# Design review: a nanobody against TnpV

The surface this nanobody covered on the bacterial protein TnpV was largely helical, mixing hydrophobic and charged side chains, with an acidic loop near the end of the chain. Nothing was measured at the bench: every structure and effect described here came from a predictive model.

Target sequence: MAQNLTYTQCGDYFIPDIRLAHTEAQILGKYGRMRRIFLEQNKPILFNDMILNETLFLHLWEVQQTCVKRMELLMEELLANNPAPDKATQQLVWVAHMNSLKAQAEESVLRELVYEEDIV

Starting nanobody: QVQLVESGGGLVQVGGSLRLSCVVSGSILNVLSVGWYRQAPGKRREMVADISRSGRPFYAGSVKGRFTISRDNAKKTSYLQMNNVKPEDTGVYYCRLLSFRFYWGQGTQVTVSS

The two are predicted to dock like this:
């Protein structure tokens, strides 16, 4: 039910111990889980190689961390160019605004880092 | 075997400029991003700049406006132009390449002195 995760330091990250394979999907964030699905469905030979050489979880974790950081930076840029309304007086409008910007940023992040869609 | 080799580090005075290079040797497919990270003594390695597959750059707030990341795909090289350097820019600079695996260079020391 609840899990006590152990962590190993890798560079400036602390990474959950991947020997507990049953919990990998639970401790990966959204983007790491989406990346796993993409690789399994679209690159099965590579996916299996990454399992055999024990590099899959580290890859998924790094994609997750990169996506999170990129979302932070994109949201800062989008908010600077599209200021939000006052939250205290227009809370519902504020929420809709933030969700719209998040969706725009997320579309870019997923396209480039999770799905590897061609970019011309 | 893939290797990343940084160069261009060294001693630079406050307000000065330095250009770091990272050359990729070996064959890599499906590069998702190329970036520069730094680590000061006693601190965690932090992202400095990153460039996406589309060529769009991203910068940490502490370096935005002062540093510029670029790449030359024909030369398999990424660059970090560091302008108006500050003492807090001192550290070991690493290039990172993210593909189906991720790769780090060995690092190059940058020291900002007054």
């Amino acid at each position: 039910m609840a899990q006590n995760l152990t962590y190993t330091q890798c560079g400036d990250y602390f990474i959950p111990d991947i020997r507990l394979a049953h919990t990998e999907a639970q401790i990966l964030g959204k983007y790491g889980r989406m990346r796993r699905i993409f690789l399994e469905q679209n690159k099965p030979i590579l996916f299996n190689d990454m399992i055999l050489n024990e590099t899959l979880f580290l890859h998924l974790w790094e994609v997750q961390q990169t996506c999170v950081k990129r979302m932070e930076l994109l949201m800062e840029e989008l908010l600077a160019n599209n200021p939000a309304p006052d939250k205290a007086t227009q809370q519902l409008v504020w929420v809709a605004h933030m969700n719209s910007l998040k969706a725009q940023a997320e579309e870019s992040v997923l396209r480039e880092l999770v799905y590897e869609e061609d970019i011309v | 075997q893939v290797q990343l080799v940084e160069s261009g580090g060294g001693l630079v005075q406050v307000g000065g400029s330095l250009r770091l290079s990272c050359v990729v040797s070996g064959s890599i497919l499906n590069v998702l991003s190329v970036g520069w990270y730094r680590q000061a003594p006693g601190k965690r390695r932090e992202m400095v700049a990153d460039i996406s597959r589309s060529g769009r750059p991203f910068y940490a707030g502490s370096v935005k406006g002062r540093f510029t990341i670029s790449r030359d795909n024909a030369k398999k090289t990424s660059y970090l132009q560091m302008n108006n350097v500050k003492p807090e820019d001192t550290g070991v600079y690493y290039c990172r390449l993210l593909s189906f695996r991720f790769y780090w260079g060995q690092g190059t020391q940058v020291t900002v002195s007054s």

Residues are numbered sequentially along each chain, not by an antibody scheme. Each mutant was made from, and compared with, the best design so far, called the working design.

## Leu98 to Phe

The binder's Leu98, in CDR3, lay against the target's Glu62. The Phe98 form was predicted to grip the target more tightly and became the working design.

The pose shifted, and the ring settled on the target's Leu113, probably a better partner for a hydrophobic side chain. The binder's Arg101 gained the target's Leu46 and Asp49, and the Phe100 backbone bonded to the target's Arg35. Phe100 left Leu46, and the binder's Ser54 and Ser99 lost hydrogen bonds.

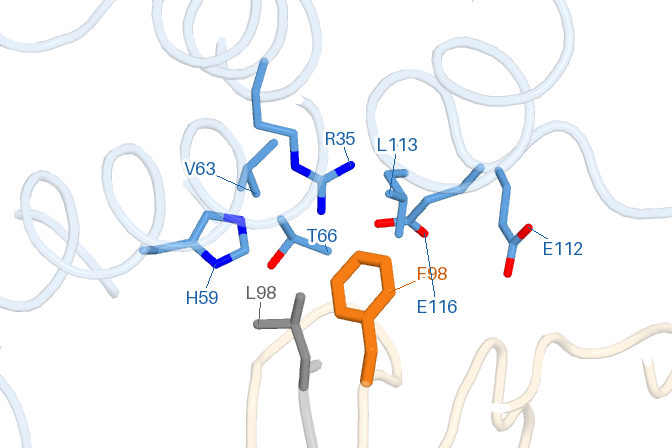
Leu98 to Phe near the target's Arg35 and Leu113, with the old side chain gray, the new one orange and target residues blue. Dashes in these pictures mark polar contacts in a single prediction; some don't hold up in repeat predictions, and the text doesn't count them.

## Arg101 to Ser

Arg101, in the binder's CDR3, packed against the target's Leu46 and Met50 and formed a salt bridge with Asp49. Introduced into the working design, serine produced a predicted loss in binding and was dropped. It only grazed the target's Met50 and His59, apparently too short to replace arginine's packing and lacking its charge.

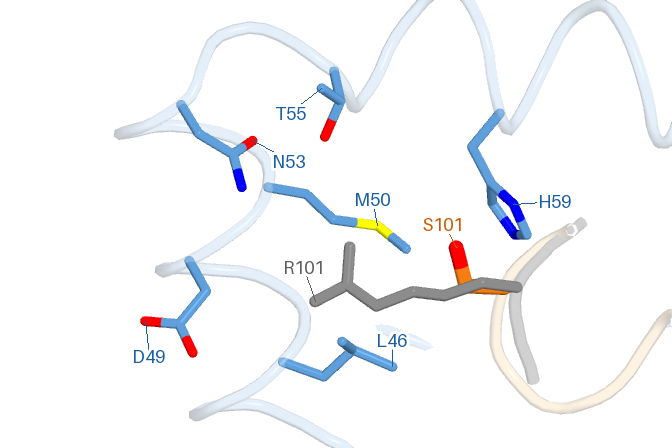
Arg101 to Ser near the target's Leu46, Asp49 and Met50.

## Ser33 to Val

The binder's Ser33, in CDR1, brushed the target's Arg70 and Glu112. Taken on its own, valine appeared to disfavor binding strongly in the model, and serine stayed. No reliable pose emerged. A branched, nonpolar side chain may fit poorly beside these charges.

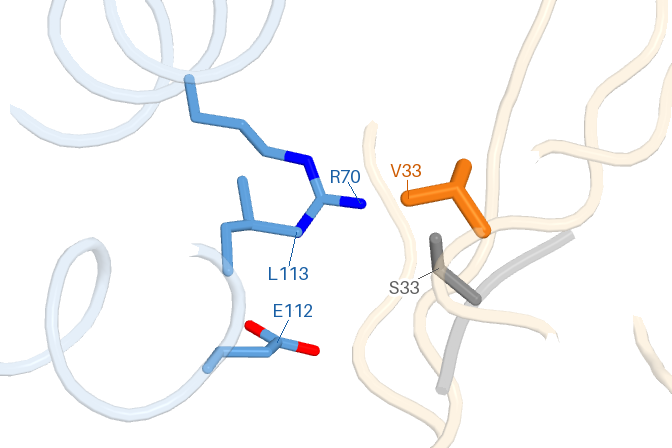
Ser33 to Val near the target's Arg70, Glu112 and Leu113.

## Ser33 to Lys

The same lightly touching serine was next changed to lysine. This was predicted to be highly detrimental to binding and was discarded. Again the model found no convincing pose. Since both replacements were larger than serine, limited room was a plausible common cause.

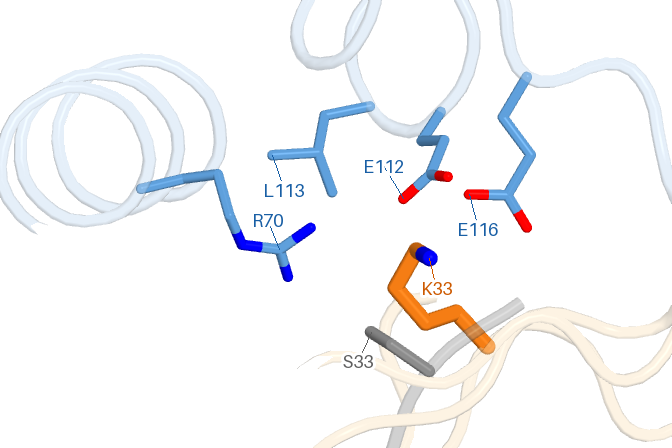
Ser33 to Lys near the target's Arg70, Glu112 and Glu116.

## Phe100 to Pro

The binder's Phe100, in CDR3, rested on the target's Glu116 and hydrogen-bonded to Arg35 through its backbone. The Pro100 form was predicted to hold the target more tightly and became the working design. The backbone bond survived, while the Glu116 contact went, as did the binder's Trp104 contact with the target's Tyr13. Proline may have stiffened the loop in a useful shape.

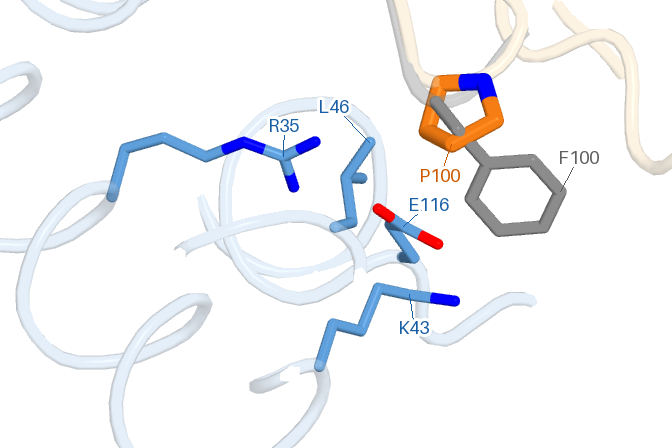
Phe100 to Pro near the target's Arg35, Leu46 and Glu116.

## Ile28 to Asp

Ile28, in the binder's CDR1, had no consistent contact with the target. Aspartate produced a large loss in predicted binding and was not kept. The complex had no dependable pose, which contacts did not explain; isoleucine may support the loop's own fold.

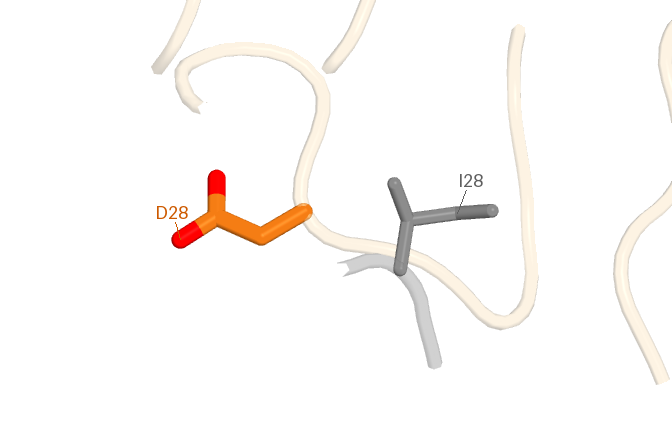
Ile28 to Asp, laid onto the earlier pose, with no target residue close enough to draw.

## Arg101 to Gly

The binder's Arg101 still engaged the target's Leu46, Asp49 and Met50. In the model, glycine appeared to disfavor binding sharply, so arginine remained. Glycine made no lasting contact, and neighboring Pro100 lost its bond to the target's Arg35. Removing the side chain probably cost both packing and charge pairing.

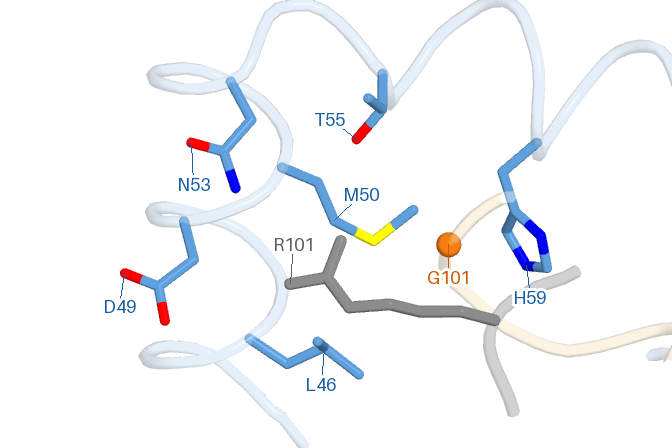
Arg101 to Gly near the target's Leu46, Asp49 and Met50.

## Phe58 to Trp

Phe58, in the binder's CDR2, packed against the target's Arg70, Leu73 and Leu74. Tryptophan was predicted to be very detrimental to binding and was rejected. It merely skimmed Arg70 and Leu73, and the binder's Arg96 lost its hydrogen bond to the target's Thr66. The larger ring was probably unable to seat on this patch.

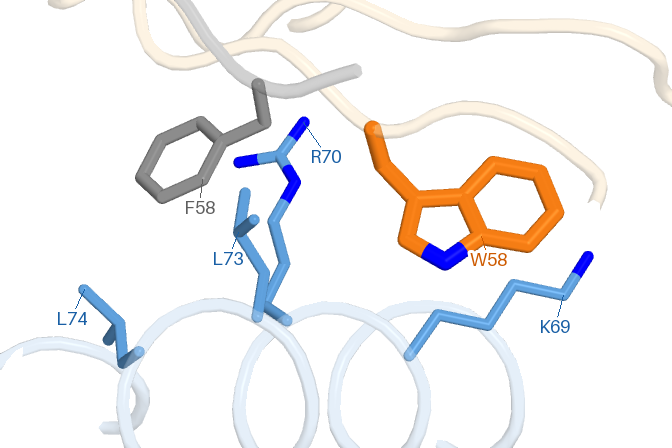
Phe58 to Trp near the target's Arg70, Leu73 and Leu74.

## Ser52 to Lys

The binder's Ser52, in CDR2, lightly touched the target's Arg70 and Glu112. The Lys52 form was expected to grip about as tightly and was not carried forward. Lysine packed against Glu112 and formed a salt bridge with the target's Asp118. However, the binder's Asp50 now sat near Glu112, and repulsion may have offset the gain.

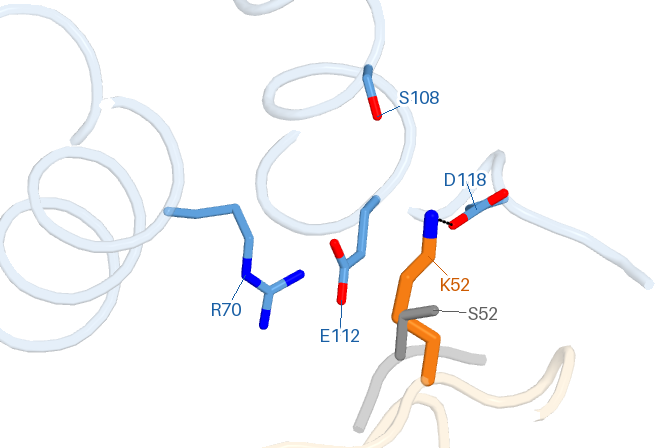
Ser52 to Lys near the target's Arg70, Glu112 and Asp118.

## Leu32 to Lys

Leu32, in the binder's CDR1, leaned on the target's Glu116. Lysine produced no net change in predicted binding, and leucine stayed. It only brushed the target's Glu112 and Glu116, suggesting that a positive charge near acids adds little unless it pairs with them.

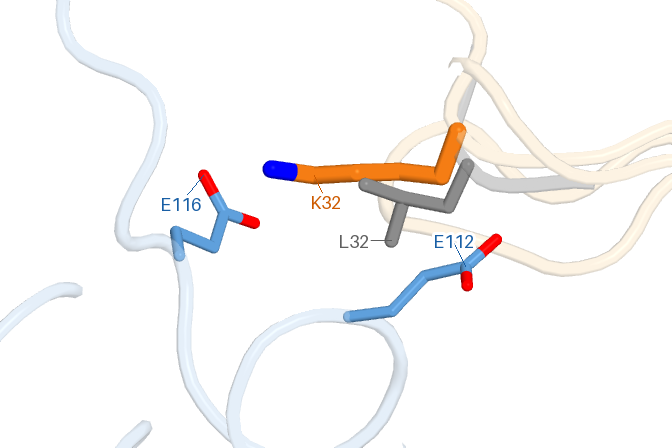
Leu32 to Lys near the target's Glu112 and Glu116.

## Arg96 to Glu

The binder's Arg96, in CDR3, hydrogen-bonded to the target's Thr66. Reversing its charge appeared to disfavor modelled binding heavily, and the mutation was dropped. Glutamate held no stable contact, probably being too short and repelled by the target's nearby Glu62. A bond gained between the binder's Arg53 and the target's Glu117 backbone did not compensate.

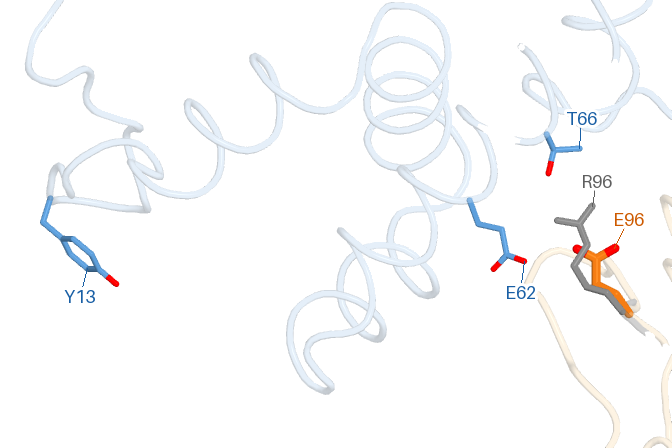
Arg96 to Glu near the target's Glu62 and Thr66.

## Tyr59 to Ile

Tyr59, in the binder's CDR2, just reached the target's Leu73. Isoleucine was predicted to be roughly neutral for binding and was not adopted. It touched Leu73 just as lightly, consistent with a peripheral position. The binder's Pro100 lost its bond to the target's Arg35, without evident cost.

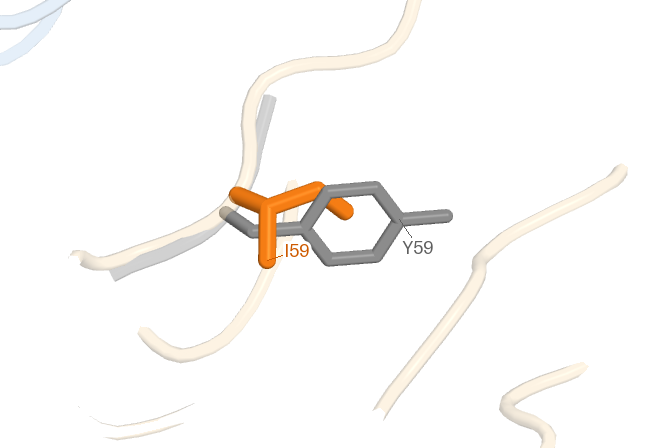
Tyr59 to Ile, with no target residue close enough to draw.

## Arg56 to Tyr

The binder's Arg56, in CDR2, formed a salt bridge with the target's Glu77. The Tyr56 form was predicted to bind about equally well, and arginine was retained. Tyrosine hydrogen-bonded to Glu77, and the binder's Arg53 backbone gained a bond to the target's Glu112. A neutral donor seemed sufficient here.

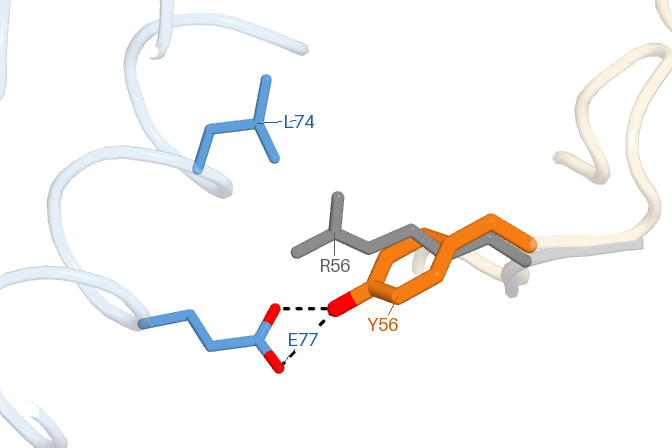
Arg56 to Tyr near the target's Leu74 and Glu77.

## Arg101 to Pro

The binder's Arg101, lying across the target's Leu46, Asp49 and Met50, was changed to proline. This produced a steep loss in computed binding and was discarded. Proline barely reached the target's Thr55. The binder's Phe98 gained the target's Thr66, but Pro100 lost its Arg35 bond. Like serine and glycine, proline presumably lacked the reach and charge.

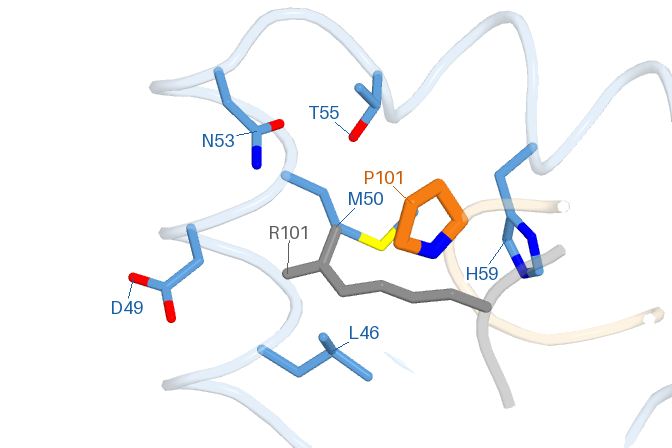
Arg101 to Pro near the target's Asp49, Met50 and Thr55.

## Arg101 to Tyr

The same arginine, with its packing and salt bridge, was changed to tyrosine. The mutation appeared strongly unfavorable for predicted binding and was not kept.

Tyrosine packed against the target's Leu46 but missed Met50 and Asp49. CDR3 contacts rearranged: Arg96 traded the target's Thr66 for Glu62, Phe98 picked up both, Pro100 lost Arg35 and Phe102 lost Val63. Bulk alone seemed no substitute for a long, positively charged side chain.

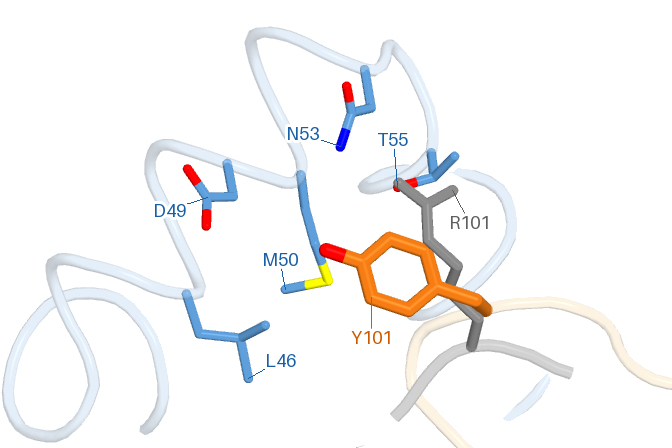
Arg101 to Tyr, with the old binder laid onto the new pose, near the target's Leu46, Asp49 and Met50.

## Phe98 to Ala

The binder's Phe98 sat against the target's Leu113. Alanine was predicted to be detrimental to binding, so phenylalanine stayed. Alanine made no steady contact and Pro100 lost its Arg35 bond, though the binder's Ser54 gained the target's Ile119. Together with the leucine comparison, this suggested that the site rewarded a large ring.

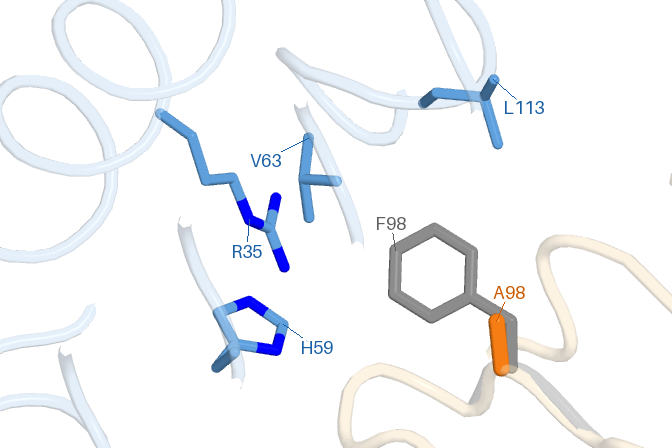
Phe98 to Ala near the target's Arg35, Val63 and Leu113.

## Leu29 to Pro

Leu29, in the binder's CDR1, made no sustained contact with the target. The Pro29 form was predicted to grip more tightly and became the working design. Proline made no such contact either, leaving the gain unexplained, although it may have steadied the loop.

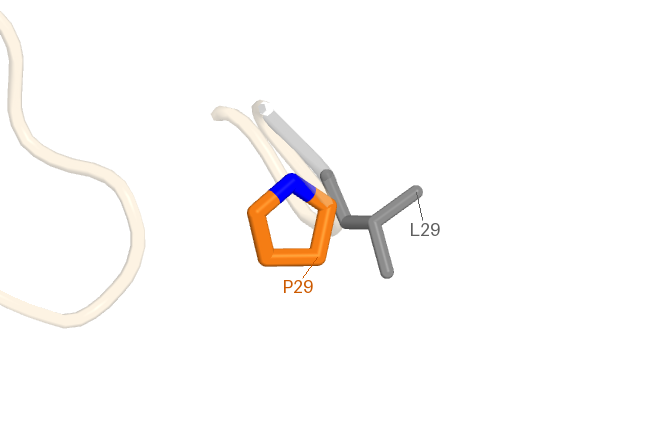
Leu29 to Pro, with no target residue close enough to draw.

## What the predictions favor on TnpV

The best design combined Leu98 to Phe, Phe100 to Pro and Leu29 to Pro. Its predicted binding was far better than that of the starting nanobody, and its interface was modelled with confidence.

Final nanobody: QVQLVESGGGLVQVGGSLRLSCVVSGSIPNVLSVGWYRQAPGKRREMVADISRSGRPFYAGSVKGRFTISRDNAKKTSYLQMNNVKPEDTGVYYCRLFSPRFYWGQGTQVTVSS

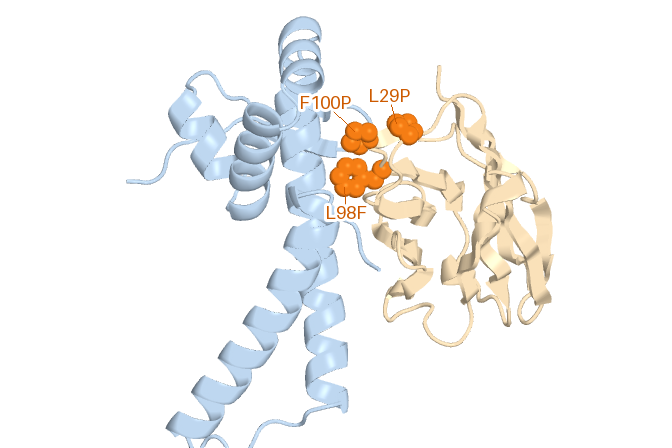
The final complex, with the target pale blue, the binder pale orange and the mutated side chains as orange spheres.

The predictions favor an interface carried by CDR3 and one CDR2 ring. The binder needs arginine at 101 for the target's Leu46, Met50 and Asp49, and at 96 for Glu62 and Thr66. Phenylalanine suits 98, against the target's Arg35 and Leu113, and 58, against Arg70, Leu73 and Leu74. Proline is favored at 100 and 29, possibly for loop shape.

Binder positions 32, 52, 56 and 59 each tolerated the substitution tried, without predicted gain. The changes to avoid are replacing Arg101, placing an acid at 96 or 28, shrinking Phe98, and enlarging Ser33 or Phe58.